A surface built from helices, with greasy side chains lying among charged ones, poses a double problem: a binder must cover the nonpolar atoms while leaving each nearby charge either a partner or access to water. The site considered here, on the DH domain of Rho1 guanine nucleotide exchange factor 3 from Schizosaccharomyces pombe, mixed leucines, a proline and a methionine with arginines and acidic residues.

Target sequence: ARQNNIHELICKESDYVADLNTLAELFRDGIVQQQDAIVPSNRVADFIQSVFGNVESIRQLHSRLFLPQLIMRERLQGPVVSIIGDILLEWIHAAKSSYINYAKQFPLADETYKLECQRNTYFARWLAACRSDPRCRRLDFQHFLQRPTQRLQRYTLELDTILKHTEQSSWDFQLITQAVKELRATCEECDAV

Starting minibinder, 63 residues: MSREKRRRVRRLIEGFLESYEFLRQLARSARRRGASRSKVALAELNLRTYKSEFLAILARELA

The two are predicted to dock like this:
């Protein structure tokens, strides 16, 4: 049960990183690389900052710190992973300010891209066409923009399940318990913004 | 060593180097910012652990 839940966490984390990559590579970079064909060059820098904000910091933390450590640990220790709490605790320490900032910026991001859709038919058509890219899995832009907020909530459920199957006397139990405490506090801060 | 094994090893090394540099920069940043001693110690431990785990996995791939 514990090992299946750890593997599921890693699989879901891989899916999350893939969605962060789609958000950054297909959407953000796609807008920038089109020069003024989609968003005029005189406002594209401000548009990117307002809509995507600090998503790159979140993407780097998950793609360069969190997921690689989980994969390495599972590859070395599998099928029985003895400890993950060290990875979890470092990750939440490093990530919490980025998630709070993303939550603070999200209303502006949501309003900004929706306004651009209303006033810019090239942007609206381009976004609609993006759903045909296999990386989108037929989901719209808002799905990807909301991913960090939705994923953060899901971690608490996934970690609680792992914790239920972790020996209470183990060091991993202490580490995961602390990580969940900090994660819940981060979720509460994100909700209050 | 087979062409496929050589490719797998190359990808393993490349992935490690990118993530290792990020972990190293994260630990340095935490120290520079004056993060608590326990947070810095955890980041430094995780950096050493990641390298040790990589080397063990690499040794198994080359065996």
């Amino acid at each position: 049960a514990r090992q299946n839940n750890i593997h599921e966490l890693i699989c879901k984390e891989s899916d999350y990183v893939a969605d962060l990559n789609t958000l950054a590579e297909l959407f953000r970079d796609g807008i920038v690389q089109q020069q003024d064909a989609i968003v005029p060059s005189n406002r594209v820098a401000d548009f990117i900052q307002s809509v995507f904000g600090n998503v790159e910091s979140i993407r780097q933390l998950h793609s360069r710190l969190f997921l690689p450590q989980l994969i390495m640990r599972e590859r070395l220790q599998g099928p029985v992973v003895s400890i993950i709490g060290d990875i979890l605790l470092e990750w939440i320490h490093a990530a919490k300010s980025s998630y709070i900032n993303y939550a603070k910026q999200f209303p502006l991001a949501d309003e900004t891209y929706k306004l651009e859709c209303q006033r810019n038919t090239y942007f609206a058509r381009w976004l609609a066409a993006c759903r045909s890219d296999p990386r989108c899995r037929r989901l719209d832009f808002q799905h990807f923009l909301q991913r960090p907020t939705q994923r953060l909530q899901r971690y608490t459920l996934e970690l609680d399940t792992i914790l239920k199957h972790t020996e209470q006397s183990s060091w991993d139990f202490q580490l995961i318990t602390q990580a969940v405490k900090e994660l819940r506090a981060t979720c509460e801060e994100c909700d209050a913004v | 060593m087979s062409r496929e094994k050589r490719r797998r090893v190359r990808r393993l090394i490349e992935g490690f180097l990118e993530s290792y540099e990020f972990l190293r920069q994260l630990a340095r940043s935490a120290r520079r910012r004056g993060a608590s001693r326990s947070k810095v110690a955890l980041a430094e431990l995780n950096l050493r652990t990641y390298k040790s785990e990589f080397l063990a996995i690499l040794a198994r791939e080359l065996a």

All structures and outcomes below were predicted computationally, and none was verified by experiment. The binder's first helix lay mainly along target residues Q60 to Q69, and its second reached from the target's H93 to R75 and L76. Each step was compared with the baseline, the best design up to that point.

## Step 1: I57V

The substitution I57V, in the binder's second helix, was predicted to stabilize the complex. Valine, one carbon smaller, touched the same target residues as isoleucine, M72, R75 and L76, so the contacts did not explain the gain. V57 entered the baseline.

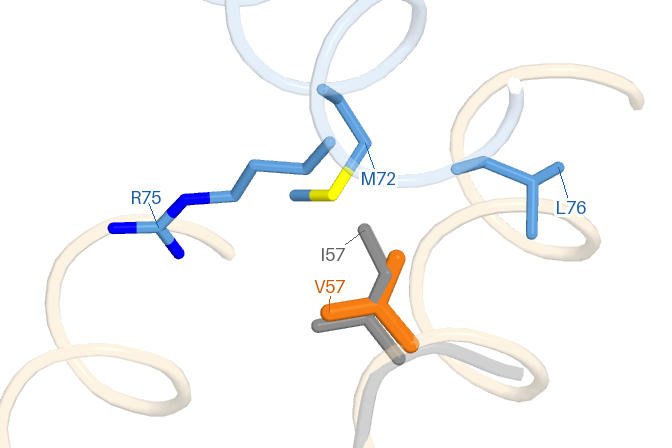
I57V, with the old side chain in gray, the new one in orange and target residues M72, R75 and L76 in blue. Only one of the repeated predictions is pictured each time, with dashes for its possible hydrogen bonds; some don't hold up in repeat predictions, and the text doesn't count them.

## Step 2: F22Y and E53D

Together, F22Y and E53D were predicted to be severely damaging, and the variant had no reliable placement on the target. In the first helix, F22 had rested against the target's Q60, L61, R64 and L65; in the second, E53 had formed a salt bridge with the target's R73. Burying a hydroxyl or shortening the acid's reach could each have been costly.

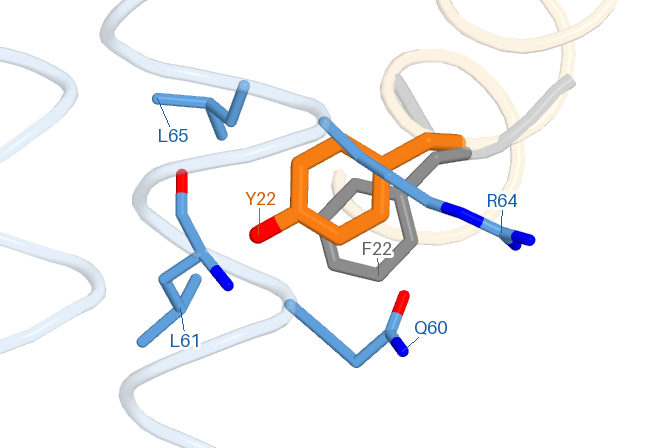
F22Y laid onto the baseline pose, beside target residues Q60, L61, R64 and L65.

## Step 3: L26W and E53L

The pair L26W and E53L was predicted to be tolerated, without benefit, so the baseline stood. Tryptophan, in the first helix, kept leucine's contacts with the target's L61, L65 and A94. L53 gave up the salt bridge but lay against the target's M72, R73 and L76. New contacts elsewhere, including a salt bridge from binder E18 to target R64, may have offset that loss.

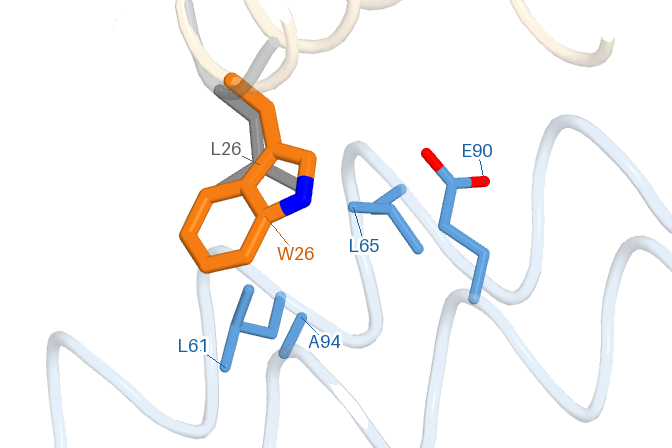
L26W among target residues L61, L65, E90 and A94.

## Step 4: L26G

On its own, L26G was predicted to destabilize the complex greatly, leaving no dependable binding arrangement. Glycine removed the side chain that had covered the target's L61, L65 and A94. It also favors helices poorly, so both packing and the binder's fold may have suffered.

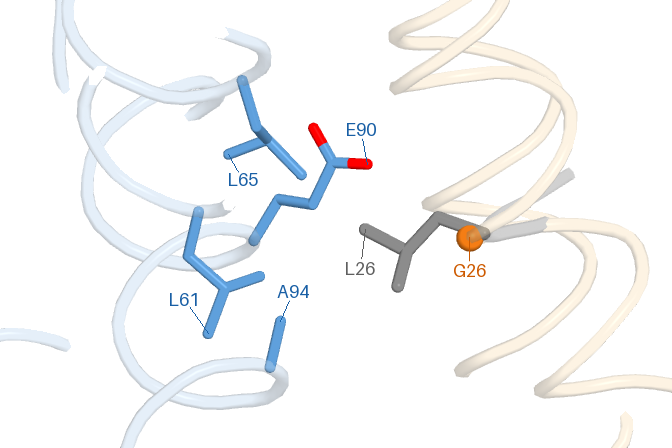
L26G overlaid on the baseline pose, near target residues L61, L65, E90 and A94.

## Step 5: F22V, E53V, F54Y and R60K

Combining F22V, E53V, F54Y and R60K was predicted to do heavy damage, and the binder's position became uncertain. The valines removed an aromatic ring and a salt-bridging acid. Tyrosine added a hydroxyl where F54 had met the target's M72, and lysine replaced an arginine hydrogen-bonded to the backbone of target L76. Their effects could not be separated.

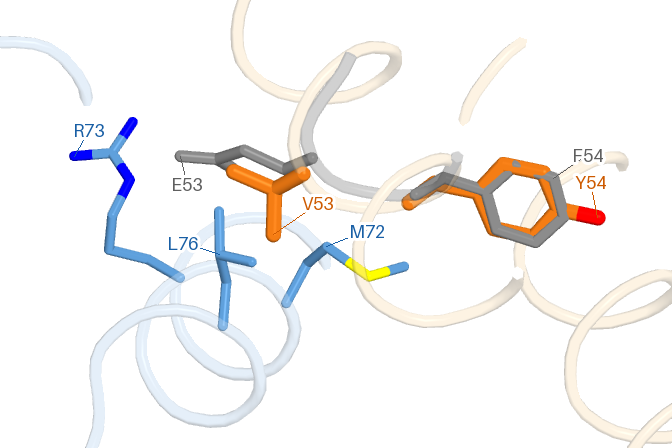
E53V and F54Y laid onto the baseline pose, with target residues M72, R73 and L76.

## Step 6: S19E, F22E, L42R and N46S

For S19E, F22E, L42R and N46S, the prediction was strong destabilization, with no trustworthy pose. Charges arrived where S19 had touched target P68, F22 target L61 and L65, and L42 target L89, and burying a charge against nonpolar atoms is generally expensive. Serine may also have been too short to keep N46's hydrogen bonds to the target's E90 and the backbone of its D86.

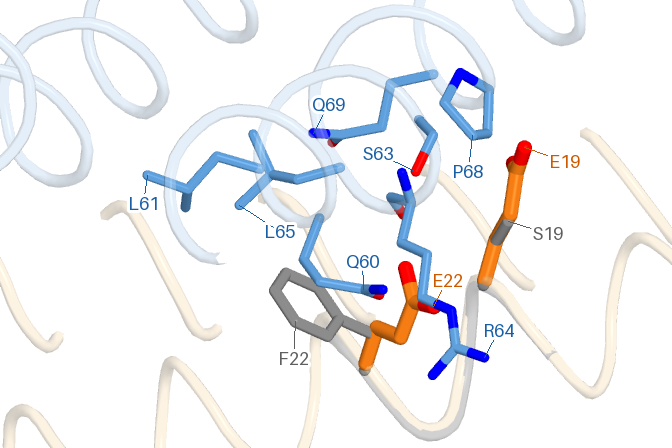
F22E and S19E on the baseline pose, with target residues including L61, R64, L65 and P68.

## Step 7: L12R, L23F, L42F and Y50H

The set L12R, L23F, L42F and Y50H was predicted to be highly damaging, and no convincing complex emerged. The phenylalanines may have crowded the places where L23 had met target L65 and Q69, and L42 target D86, L89 and E90. Histidine offered less surface than tyrosine to the target's P68, Q69 and M72, while R12 put a positive charge near target R75.

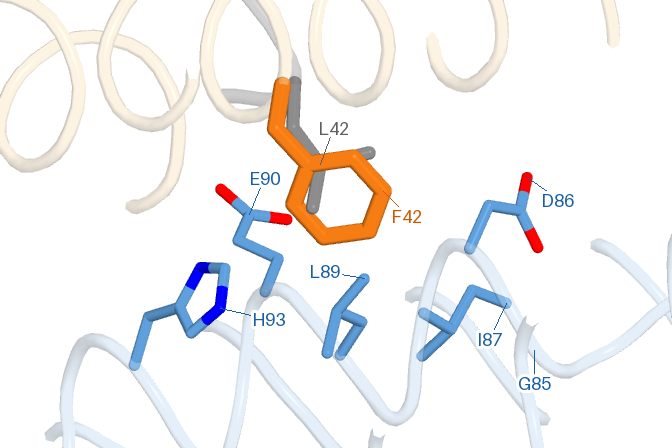
L42F superimposed on the baseline pose, near target residues D86, L89, E90 and H93.

## Step 8: F22W

The single substitution F22W was predicted to destabilize the complex sharply. The binder took a different pose, with tryptophan against the target's T156, R184, C187 and E188 and hydrogen-bonded to the last. The larger ring probably did not fit phenylalanine's place beside target L61 and R64.

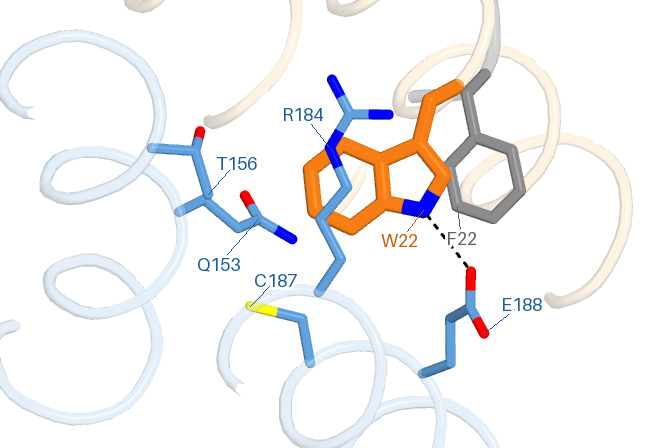
F22W with the old binder laid onto the new pose, near target residues T156, R184, C187 and E188.

## Step 9: L26F and E53Q

Making L26F and E53Q together was predicted to be advantageous, and both were carried forward. F26 touched the target's L65, E90 and A94, trading leucine's contact with L61 for one with E90. Q53 replaced the salt bridge to target R73 with a hydrogen bond. Binder E18 and A56 also gained contacts with target R64 and L76, respectively.

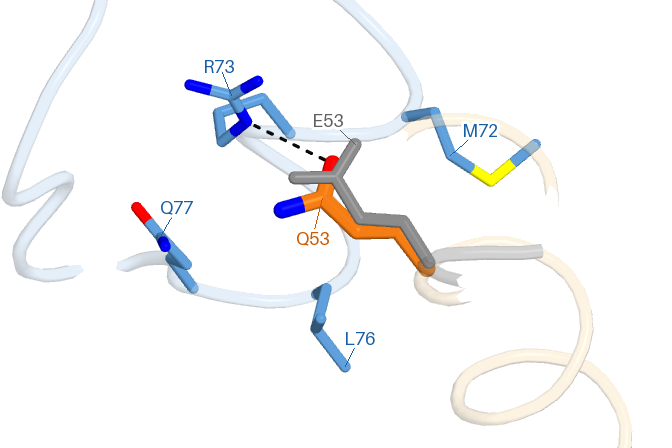
E53Q beside target residues M72, R73, L76 and Q77.

## Step 10: Q53E

The reversal Q53E was predicted to be neutral, and the baseline kept glutamine. Glutamate restored the salt bridge with target R73 and still touched target L76. Since acid and amide served about equally, the previous gain most likely came from L26F.

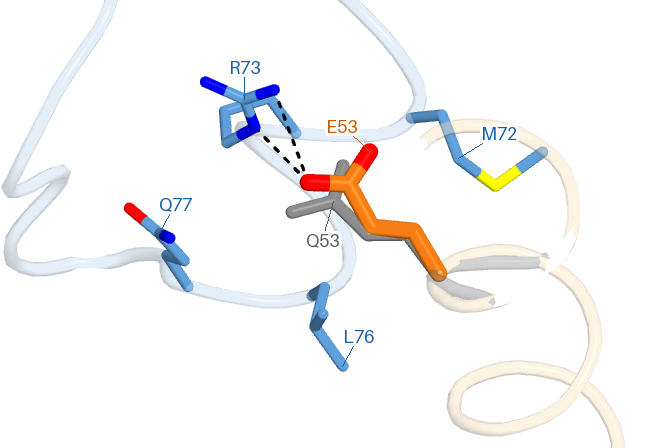
Q53E with target residues M72, R73, L76 and Q77.

## Step 11: L23M

In the first helix, L23M was predicted to leave stability essentially unchanged, and it was not adopted. Methionine, similar in size to leucine but more flexible, lay against the same target residues, L65 and Q69.

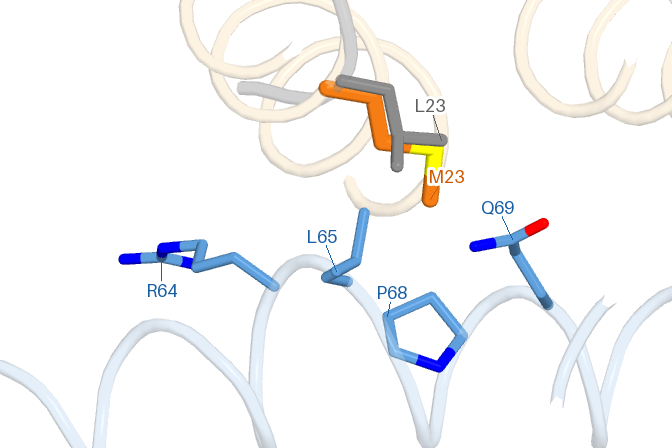
L23M near target residues R64, L65, P68 and Q69.

## Step 12: F54W and R60V

With F54W and R60V, the complex was predicted to be far less stable, and the binder could not be placed reliably. Tryptophan may have been too bulky beside the target's M72, and a valine side chain could not supply R60's hydrogen bonds to the backbone of target R75 and L76. Either change could have been responsible.

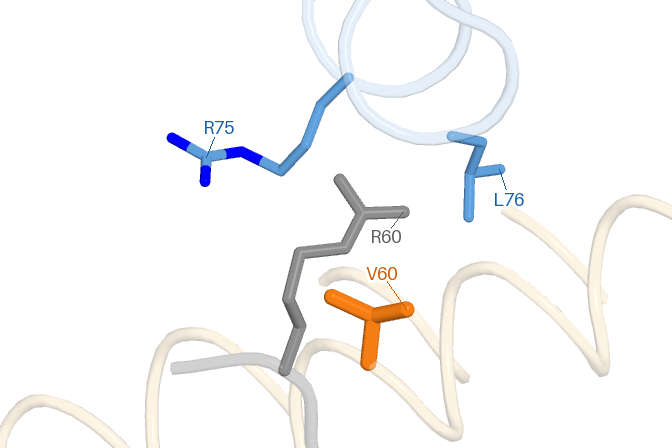
R60V next to target residues R75 and L76.

## Step 13: L23M, A27L, L45M and Q53E

The combination of L23M, A27L, L45M and Q53E was predicted to stabilize the complex and became the baseline. M23 kept leucine's contacts, and E53 regained the salt bridge to target R73, but each had been neutral alone. That pointed to A27L, L45M or a joint effect, although L27 made no lasting target contact and M45 only grazed target D86. The helices may have settled differently: F26 exchanged target L65 and E90 for L61, and binder A43 reached target E90.

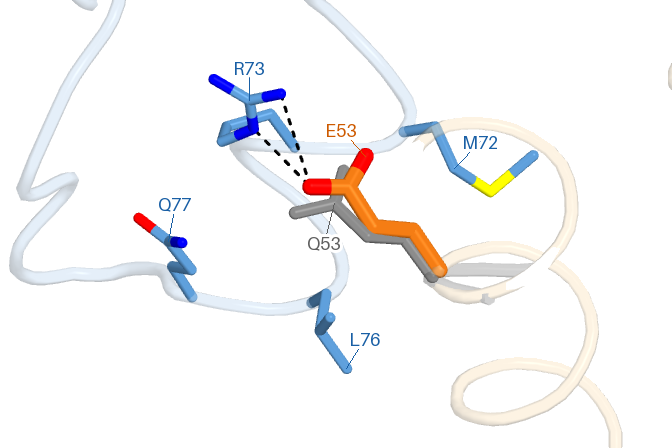
Q53E among target residues M72, R73, L76 and Q77.

## Step 14: L12W, F22Q, V57Q and E61D

Introducing L12W, F22Q, V57Q and E61D was predicted to be very damaging. The binder shifted to another surface, where W12 and Q57 hydrogen-bonded to target T161, Q22 to the backbone of target R184, and D61 paired with target K164. These contacts apparently did not make up for losing the packing of F22 and V57 and the salt bridge from E61 to target R75.

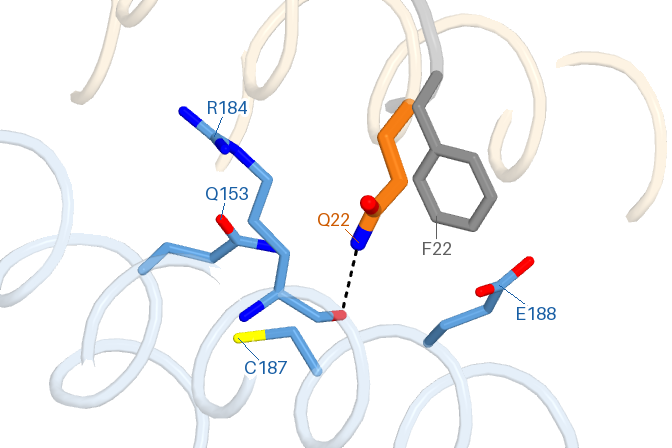
F22Q with the old binder laid onto the new pose, beside target residues Q153, R184, C187 and E188.

## Step 15: Q25E, F26L, R28E and L47A

The substitutions Q25E, F26L, R28E and L47A were predicted to be tolerated, but brought no gain and were not kept. Only position 26 steadily contacted the target, with leucine touching its L61 and L65 instead of L61 and A94. Phenylalanine's earlier edge may have depended on its neighbors, or the other changes may have compensated.

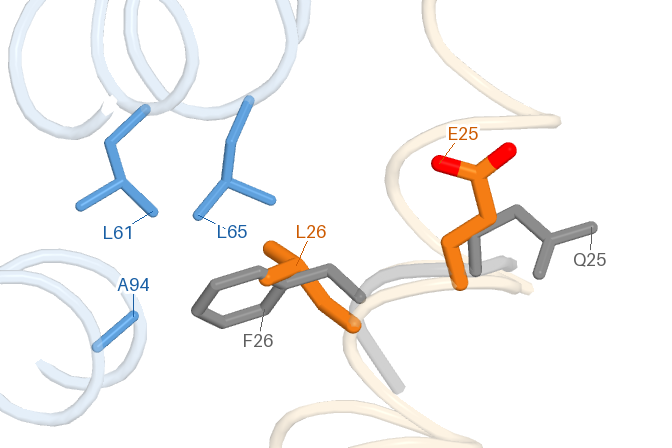
F26L and Q25E with target residues L61, L65 and A94.

## Step 16: E53W

Alone, E53W was predicted to destabilize the complex. Tryptophan spread over the target's M72, R73, L76 and Q77 but lost the salt bridge. Because uncharged glutamine and leucine had been accommodated here, bulk seemed a likelier cause than lost charge.

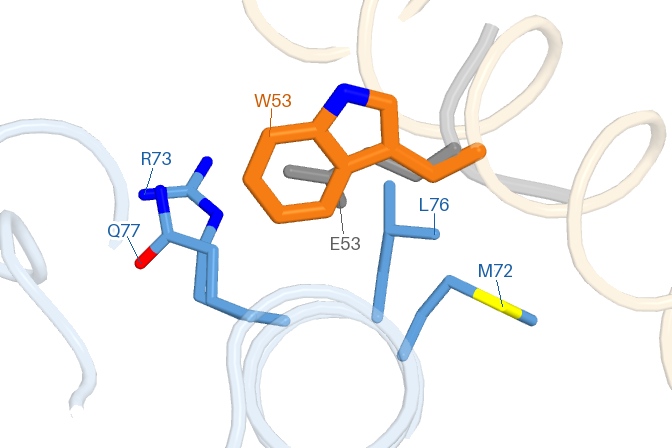
E53W against target residues M72, R73, L76 and Q77.

## Step 17: S19L and E53H

Pairing S19L with E53H was predicted to destabilize the complex severely, leaving its geometry unresolved. Leucine may have crowded the target's P68, where the small serine had fitted, and histidine was probably a poor partner for target R73. Neither substitution was tested alone.

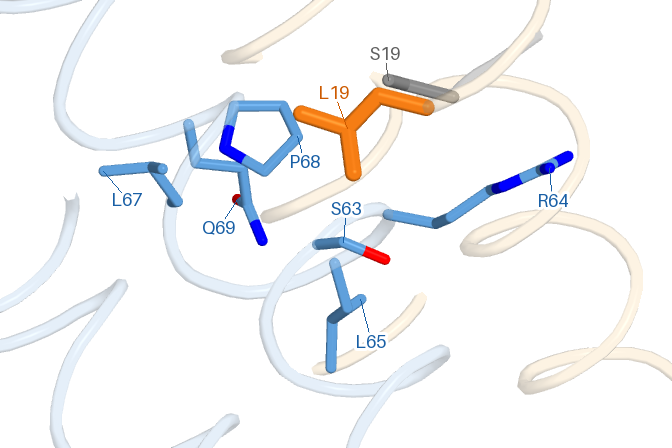
S19L laid onto the baseline pose, near target residues R64, L65, P68 and Q69.

## What the target wanted

The best design came from step 13. It carried L23M, L26F, A27L, L45M and I57V, and was predicted to form a far more stable complex than the start, with a confidently modelled interface.

Final sequence: MSREKRRRVRRLIEGFLESYEFMRQFLRSARRRGASRSKVALAEMNLRTYKSEFLAVLARELA

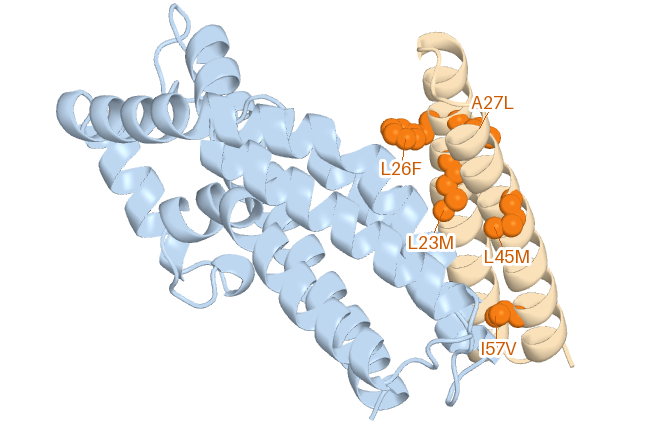
The whole final complex, with the target in pale blue, the binder in pale orange and side chains that differ from the start as orange spheres.

On the binder's first helix, the predictions favored phenylalanine at 22 against target Q60, L61 and R64, leucine or methionine at 23, and a substantial hydrophobic side chain at 26, with phenylalanine perhaps best. On the second, they favored valine over isoleucine at 57, and glutamate or glutamine at 53 facing target R73. Binder L27 and M45 belonged to a favorable combination, though their roles remained unclear.

The favored design also retained packing through its S19, L42, Y50 and F54, hydrogen bonds through N46 and R60, and salt bridges from E18 and E61 to target R64 and R75, although none of these positions was tested singly. The predictions argued most directly against tryptophan at 22 or 53 and glycine at 26, and every variant that replaced F22 fared far worse.